# Editing a minibinder against a bacterial universal stress protein

An arginine at the end of a beta strand marks this site on a bacterial universal stress protein, offering a binder both backbone hydrogen bonds and a positive charge.

Target: MYKRILVPVDGSSASLNGLDEAVRLAKTGGAALRVLHVVDGIAFVGEHSAFTADAESFRRSGKKMMDDVMSRVRKQPVRADSLIVENLTGRAADSIVKEARKWRADLIVMGTHGRRGFNRFVFGSDAELVVRTAQVPVLLVRGRARSTKAGARRKKKSR

Starting 78-residue minibinder: QTRRRLVILISSGVFSPKLLRKLRRLIRFFREMAASDSVNSEESRKEMYRLISEFEEEFKKSKKKNGGGDLFVSVSIQ

Folding the sequences together gives this model.
Amino acid sequence: MYKRILVPVDGSSASLNGLDEAVRLAKTGGAALRVLHVVDGIAFVGEHSAFTADAESFRRSGKKMMDDVMSRVRKQPVRADSLIVENLTGRAADSIVKEARKWRADLIVMGTHGRRGFNRFVFGSDAELVVRTAQVPVLLVRGRARSTKAGARRKKKSR
Amino acid sequence: QTRRRLVILISSGVFSPKLLRKLRRLIRFFREMAASDSVNSEESRKEMYRLISEFEEEFKKSKKKNGGGDLFVSVSIQ
């Protein structure tokens, strides 16, 4: 019986779809959730002008995103906490797999936009690496076709 | 040395109570098999694939009622 579900989130609709399914699983099975956000520390070494200002901006954005996510989760009758980690290796999957081991997660639930192509699914690089290296089952949640509301919002924001 | 993996890709919103029970059973068996290092026995391999088949059949029943969705199960046993 799985009791600890690790749910990586980055604020994308795909990650939130994964979180929604993880909440459903936790309600039914009585499992605890850990909502994990990985802040990419490698971005600070790039071409940004002020590395210390960029670091604070990334931490602040991650904190705000996690606060928004957790306010949504706390409306649900589930045991959940949150964790933000900084990753200096450049691969969020390394932190996800490390936290799953450290926290003794029984299941990782991740959202993906993966599509079926020629009898296989195409994942993002983080999901693919988690799938290849995790020592616990991985549940990938694929979002259904987007609603007209989501399409209209994207059309108004994009050019 | 063995790389035991269980990956399940499923569309959002397709879980029923019965499908969830079969998912829990499949995950439990995989974890027990991984902990005991018995994953390579023919009996354990057969039981894993039987549980996968039961989960897939239950998904098909739910898909008919819910109007769609995808399921993909990949297991690596060495």

All structures and binding effects here come from computation, and only experiments could confirm them.

That arginine is the target's Arg142. The binder's first strand pairs with the backbone of target Val138, Leu140 and Arg142, while its first helix lies across target Tyr2, Leu25, Leu107 and Pro137. Each variant is compared with the parent sequence, meaning the best design so far.

## V14N

V14N ranks far lower. Binder Val14, in the loop after the first strand, only grazes target Arg144, and the asparagine variant has no reliable pose. So light a contact does not explain the loss.

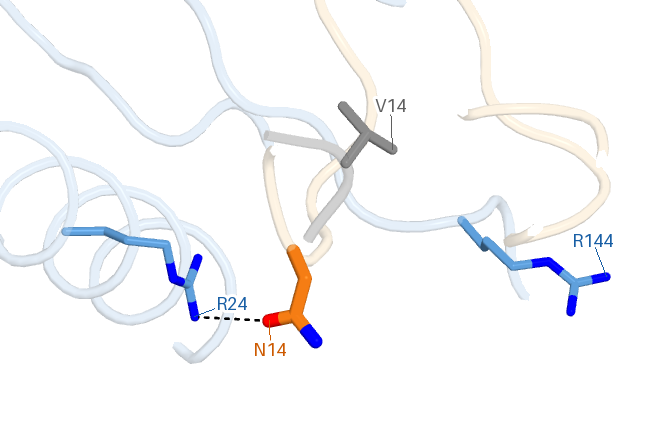
V14N near target Arg24 and Arg144, with the old side chain gray, the new one orange and target residues blue. Each close-up shows one of several predicted models, with close polar atoms joined by dashes; the text follows the consensus of the predictions, so the two can differ.

## L6V, L20M and G68P

Together, L6V, L20M and G68P are computed to be strongly unfavorable. In the parent, strand residue Leu6 rests against target Pro137, helix residue Leu20 meets target Leu25, and loop residue Gly68 brushes target Arg144. The variant cannot be placed confidently. Shortening Leu6 or stiffening the loop might contribute, but no edit is isolated.

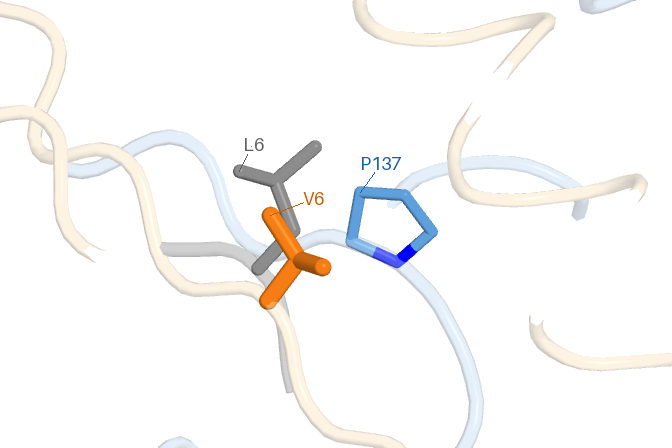
L6V beside target Pro137, with the variant overlaid on the parent's pose.

## F30W

F30W ranks much lower. Phe30, on the binder's first helix, sits against target Pro137, and tryptophan leaves the complex without a dependable pose. The larger ring may not fit there.

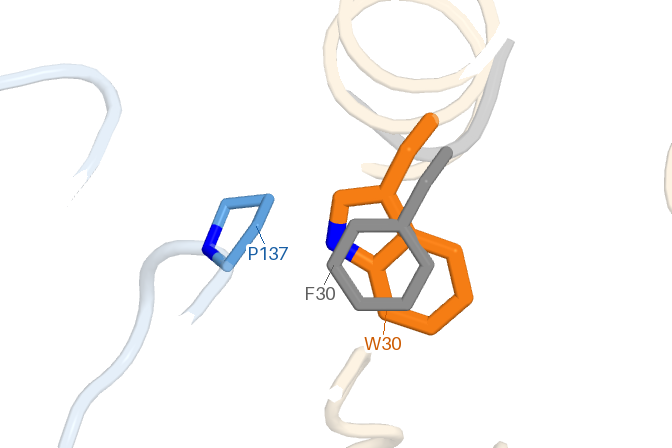
F30W beside target Pro137.

## R24S

R24S is computed to be favorable and is carried forward. The binder's helix residue Arg24 leans on target Tyr2; serine keeps that contact and adds a hydrogen bond to it. Binder Ser11 also picks up target Arg144, and binder Arg31 reaches Pro137. A short polar side chain may let the helix settle better.

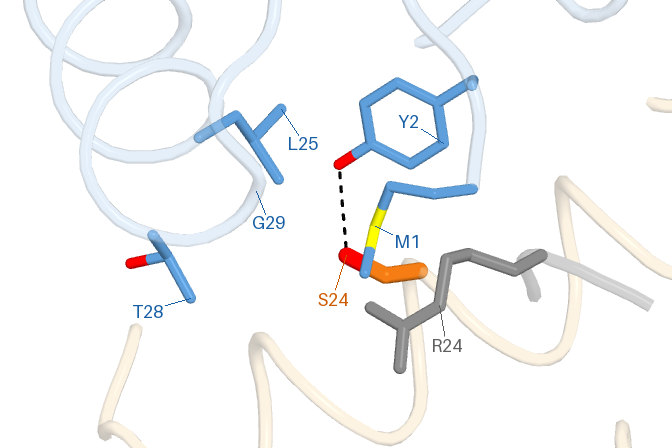
R24S with target Met1, Tyr2, Leu25, Thr28 and Gly29.

## S11E and N66D

The pair S11E and N66D ranks lower. At the end of the binder's first strand, Glu11 turns serine's contact with target Arg144 into a salt bridge. However, Asn66 in the second helix had a backbone hydrogen bond to that arginine, and Asp66 makes no lasting contact. The first helix also loses some contact with target Met1 and Tyr2. These losses may outweigh the new charge pair.

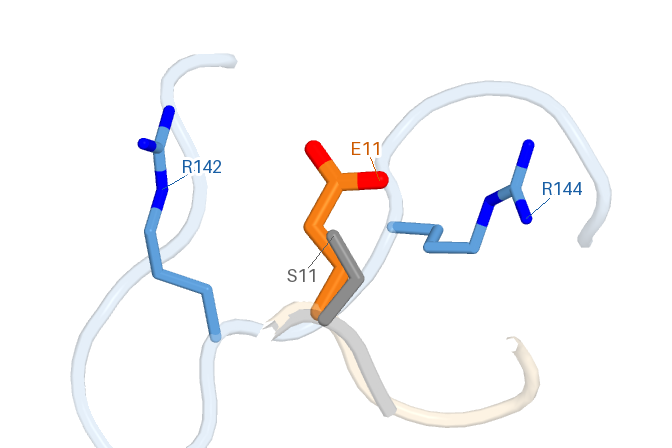
S11E near target Arg142 and Arg144.

## S11W

S11W is computed to be very unfavorable. The binder's small serine lies against target Arg144, whereas tryptophan yields no trustworthy pose. Its bulk may crowd the end of the paired strands.

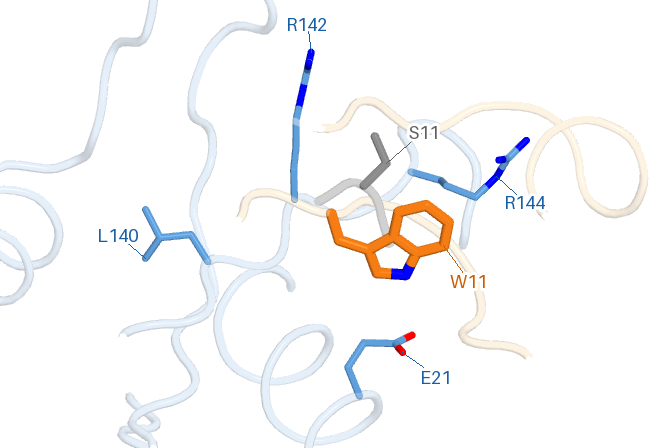
S11W among target Glu21, Leu140, Arg142 and Arg144.

## S11D and L20Y

With S11D and L20Y, the design ranks higher and becomes the parent sequence. Binder Asp11 keeps serine's contact with target Arg144 and forms a salt bridge with Arg142. Binder Tyr20 retains leucine's contacts with target Leu25 and Thr28, reaches target Arg24, and hydrogen bonds to Glu21. Both changes make chemical sense: an acid beside arginines, and a hydroxyl-bearing ring on a partly polar helix surface. Their contributions cannot be separated.

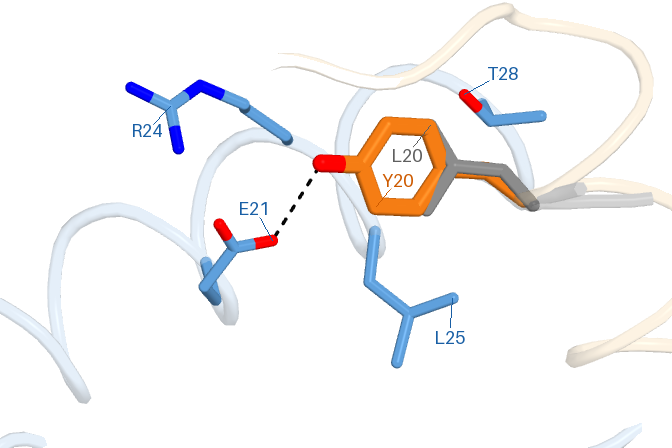
L20Y against target Glu21, Arg24, Leu25 and Thr28.

## R5N, I10M and R31L

The combination of R5N, I10M and R31L is computed to be favorable, and all three edits are kept. On the binder's strand, Asn5 gives up arginine's hydrogen bond to the backbone of target Arg132 and only skims Val131 and Val136. Met10 preserves the backbone pairing but trades isoleucine's contacts with target Leu139 and Val141 for Glu21. On the helix, Leu31 still touches target Asp106 and Pro137, without arginine's salt bridge to Asp106.

The contacts do not readily explain the gain. Removing two positive charges might help against an arginine-rich target.

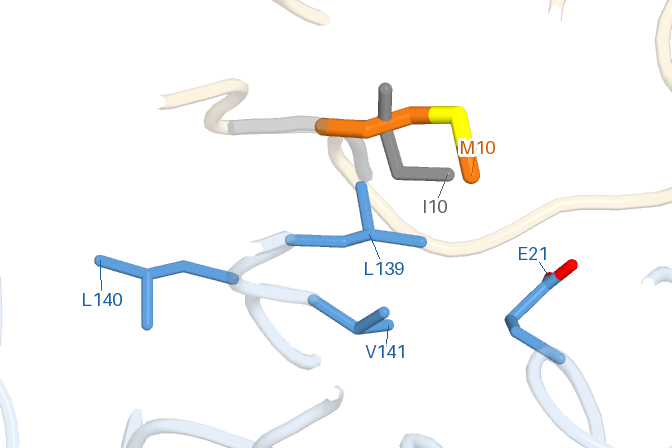
I10M with target Glu21, Leu139, Leu140 and Val141.

## S12A and R28S

S12A with R28S ranks about level, so the parent stays. In the binder's loop, Ala12 keeps serine's backbone hydrogen bond to target Arg142 and adds contact with Asn17. On the helix, Ser28 touches target Met1 as arginine did. Neither original side chain appears essential.

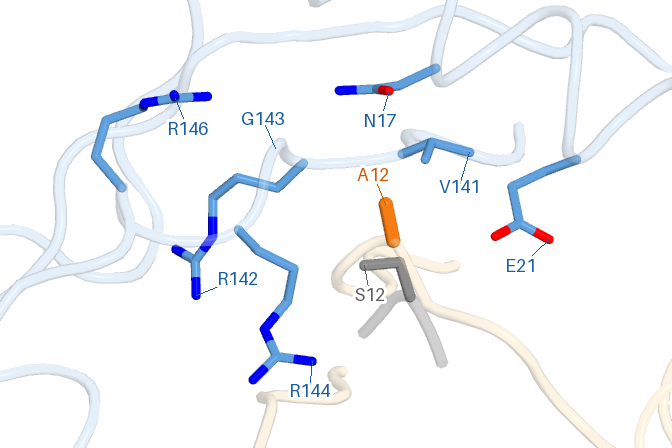
S12A near target Asn17, Arg142 and Arg144.

## L9T

L9T ranks far lower. The binder's strand residue Leu9 lies against target Leu140; threonine keeps that contact and adds Phe121. It is smaller and more polar than leucine, but the contacts offer no clear reason for such a drop.

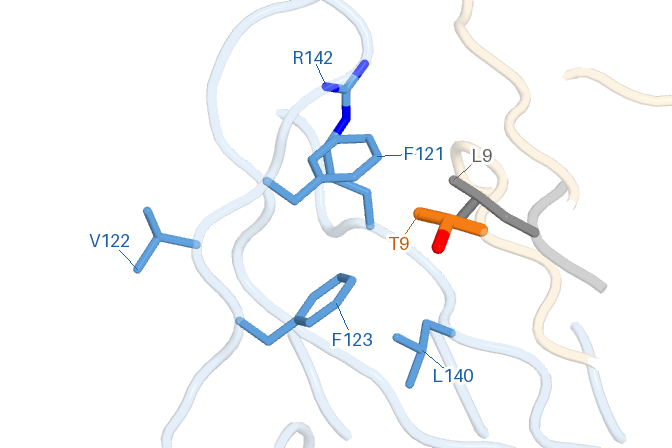
L9T near target Phe121, Phe123 and Leu140.

## D11Y

D11Y is computed to be strongly unfavorable. Binder Tyr11 still touches target Arg144, but replaces aspartate's salt bridge to Arg142 with a hydrogen bond. Binder Asp70 loses its own salt bridge to Arg142, and Met10 and Phe15 lose contact with target Glu21. As with tryptophan, a large neutral ring seems poorly suited here.

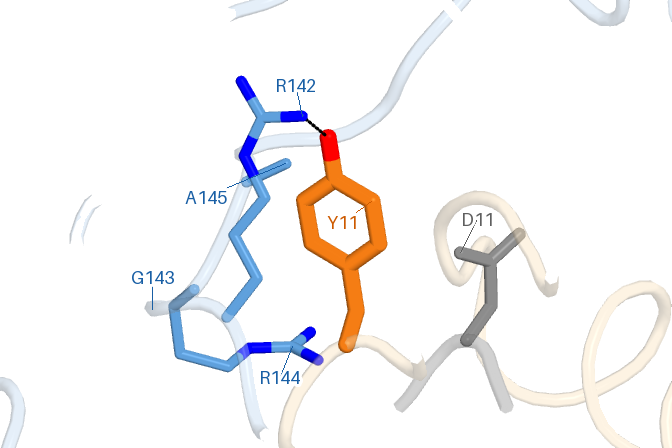
D11Y beside target Arg142 and Arg144.

## V7I, S12A and R28S

Combining V7I, S12A and R28S is computed to be roughly neutral, and none is kept. On the binder's strand, Ile7 adds target Val138 to valine's contact with Val131, while Ala12 and Ser28 behave as before. Since that pair was already neutral, the extra methyl group seems tolerated without benefit.

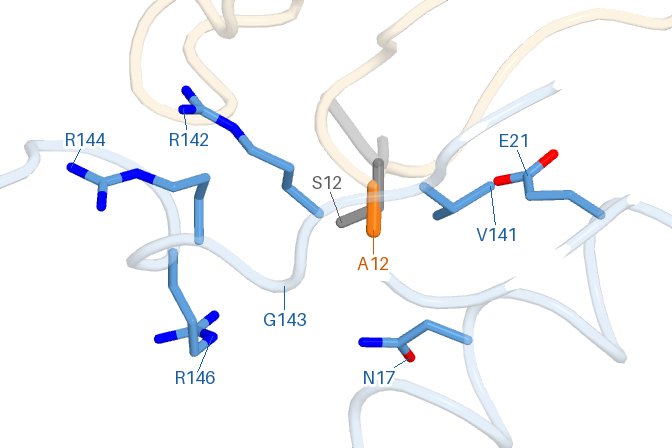
S12A with target Asn17, Glu21 and Arg142.

## L6A and I27S

L6A plus I27S ranks much lower. Binder Leu6 covers target Pro137 from the strand, and Ile27 meets target Tyr2 and Leu107 from the helix. With both shortened, no convincing pose emerges. Lost hydrophobic packing is a likely cause, though either edit could be responsible.

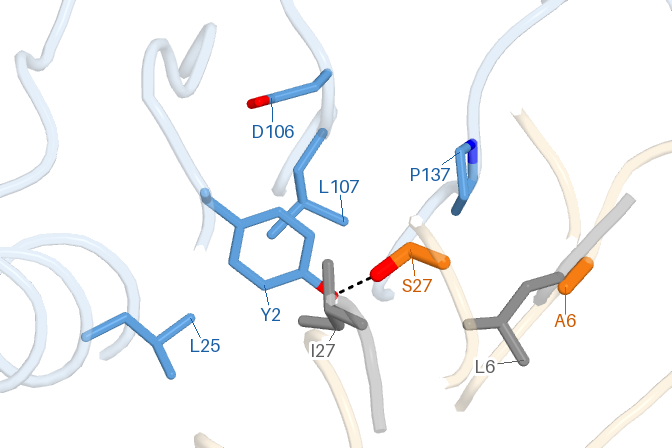
I27S and L6A near target Tyr2, Leu107 and Pro137.

## L9T and R28S

L9T paired with R28S leaves the ranking about unchanged, and the parent is retained. Binder Thr9 again touches target Phe121 as well as Leu140, while Ser28 has only faint contact with target Met1 and Tyr2. Binder Asn5 gains hydrogen bonds to the backbone of target Ala134 and Val136, and Asp70 loses its salt bridge. Those new bonds may compensate, but the contrast with L9T alone leaves the need for leucine uncertain.

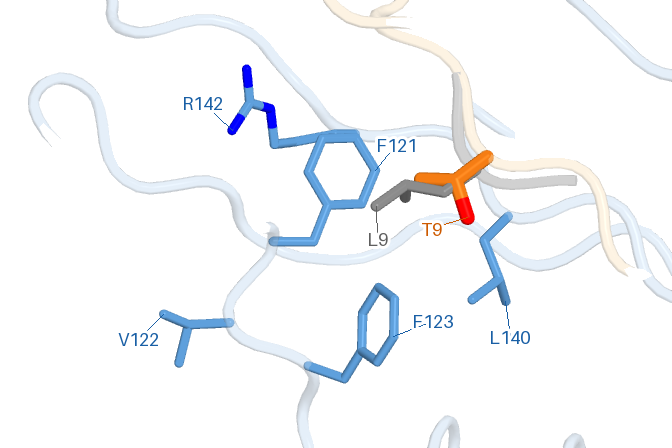
L9T with target Phe121, Leu140 and Arg142.

## I8F, R21Y and S24W

As a set, I8F, R21Y and S24W are computed to be unfavorable. Binder Phe8 keeps isoleucine's strand pairing and contact with target Leu139. On the helix, Tyr21 weakens arginine's contact with target Thr28. Trp24 abandons target Tyr2 for Lys3, Ile5, Leu25, Gly29 and Ala31, and binder Arg28 ends up near the like-charged Lys3. Repulsion or the lost hydrogen bond to Tyr2 could offset the broader contact, though no single edit can be blamed.

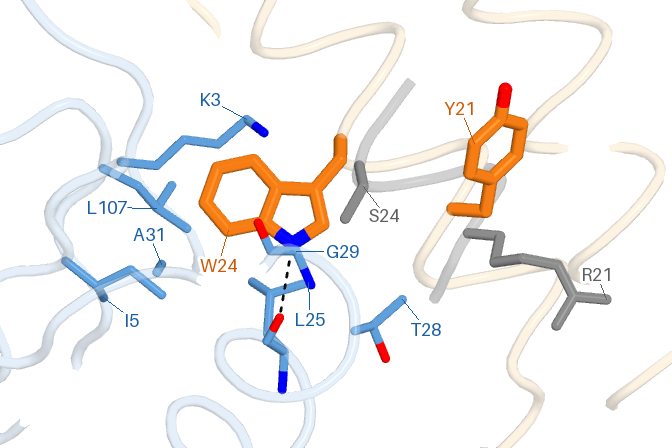
S24W and R21Y near target Lys3, Ile5, Leu25 and Thr28.

## F72Y

F72Y makes little difference to the ranking and is not kept. Phe72, on the binder's second strand, has no persistent target contact in the parent, and tyrosine only brushes target Phe121. The added hydroxyl apparently finds little to do.

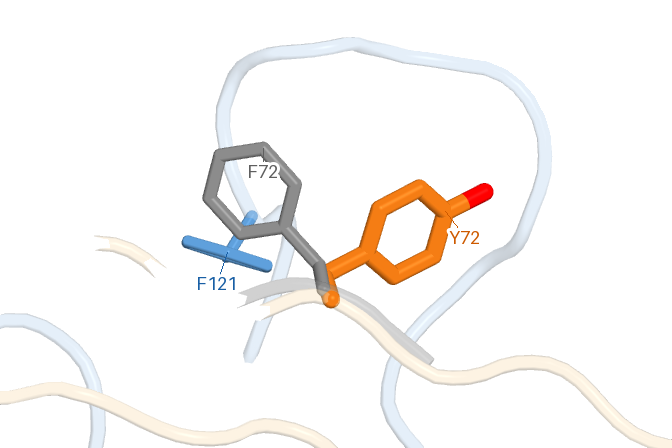
F72Y near target Phe121.

## The resulting design

The best design carries R5N, I10M, S11D, L20Y, R24S and R31L. It ranks far higher than the start and has a confidently predicted interface.

Final sequence: QTRRNLVILMDSGVFSPKLYRKLSRLIRFFLEMAASDSVNSEESRKEMYRLISEFEEEFKKSKKKNGGGDLFVSVSIQ

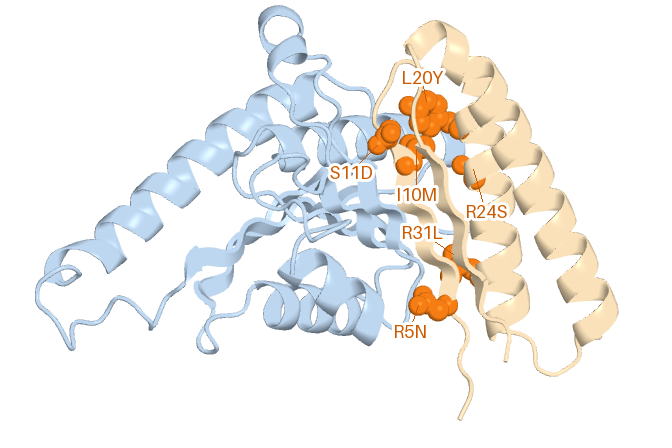
The final complex, with the target pale blue, the binder pale orange and side chains changed from the start as orange spheres.

## What this target wants

The predictions favor a binder strand, spanning positions 6 to 12, that pairs with the backbone of target Val138, Leu140 and Arg142. Around target Tyr2, Leu107 and Pro137, they favor keeping the binder's hydrophobic Leu6, Ile27 and Phe30.

Polar contacts border that patch. Serine at binder position 24, bonded to target Tyr2, is the one gain traced to a single edit. Binder Asp11 facing target Arg142 and Tyr20 facing target Glu21 are favored as a pair, with Asp70 supplying another salt bridge to Arg142. Asn5, Met10 and Leu31 are supported only as a group.

The predictions argue against large aromatics at binder position 11, tryptophan at 30, asparagine at 14, and shortening Leu6 and Ile27 together. Leucine is the safer choice at 9, although the evidence is mixed. Positions 7, 12, 28 and 72 appear to tolerate the substitutions tried.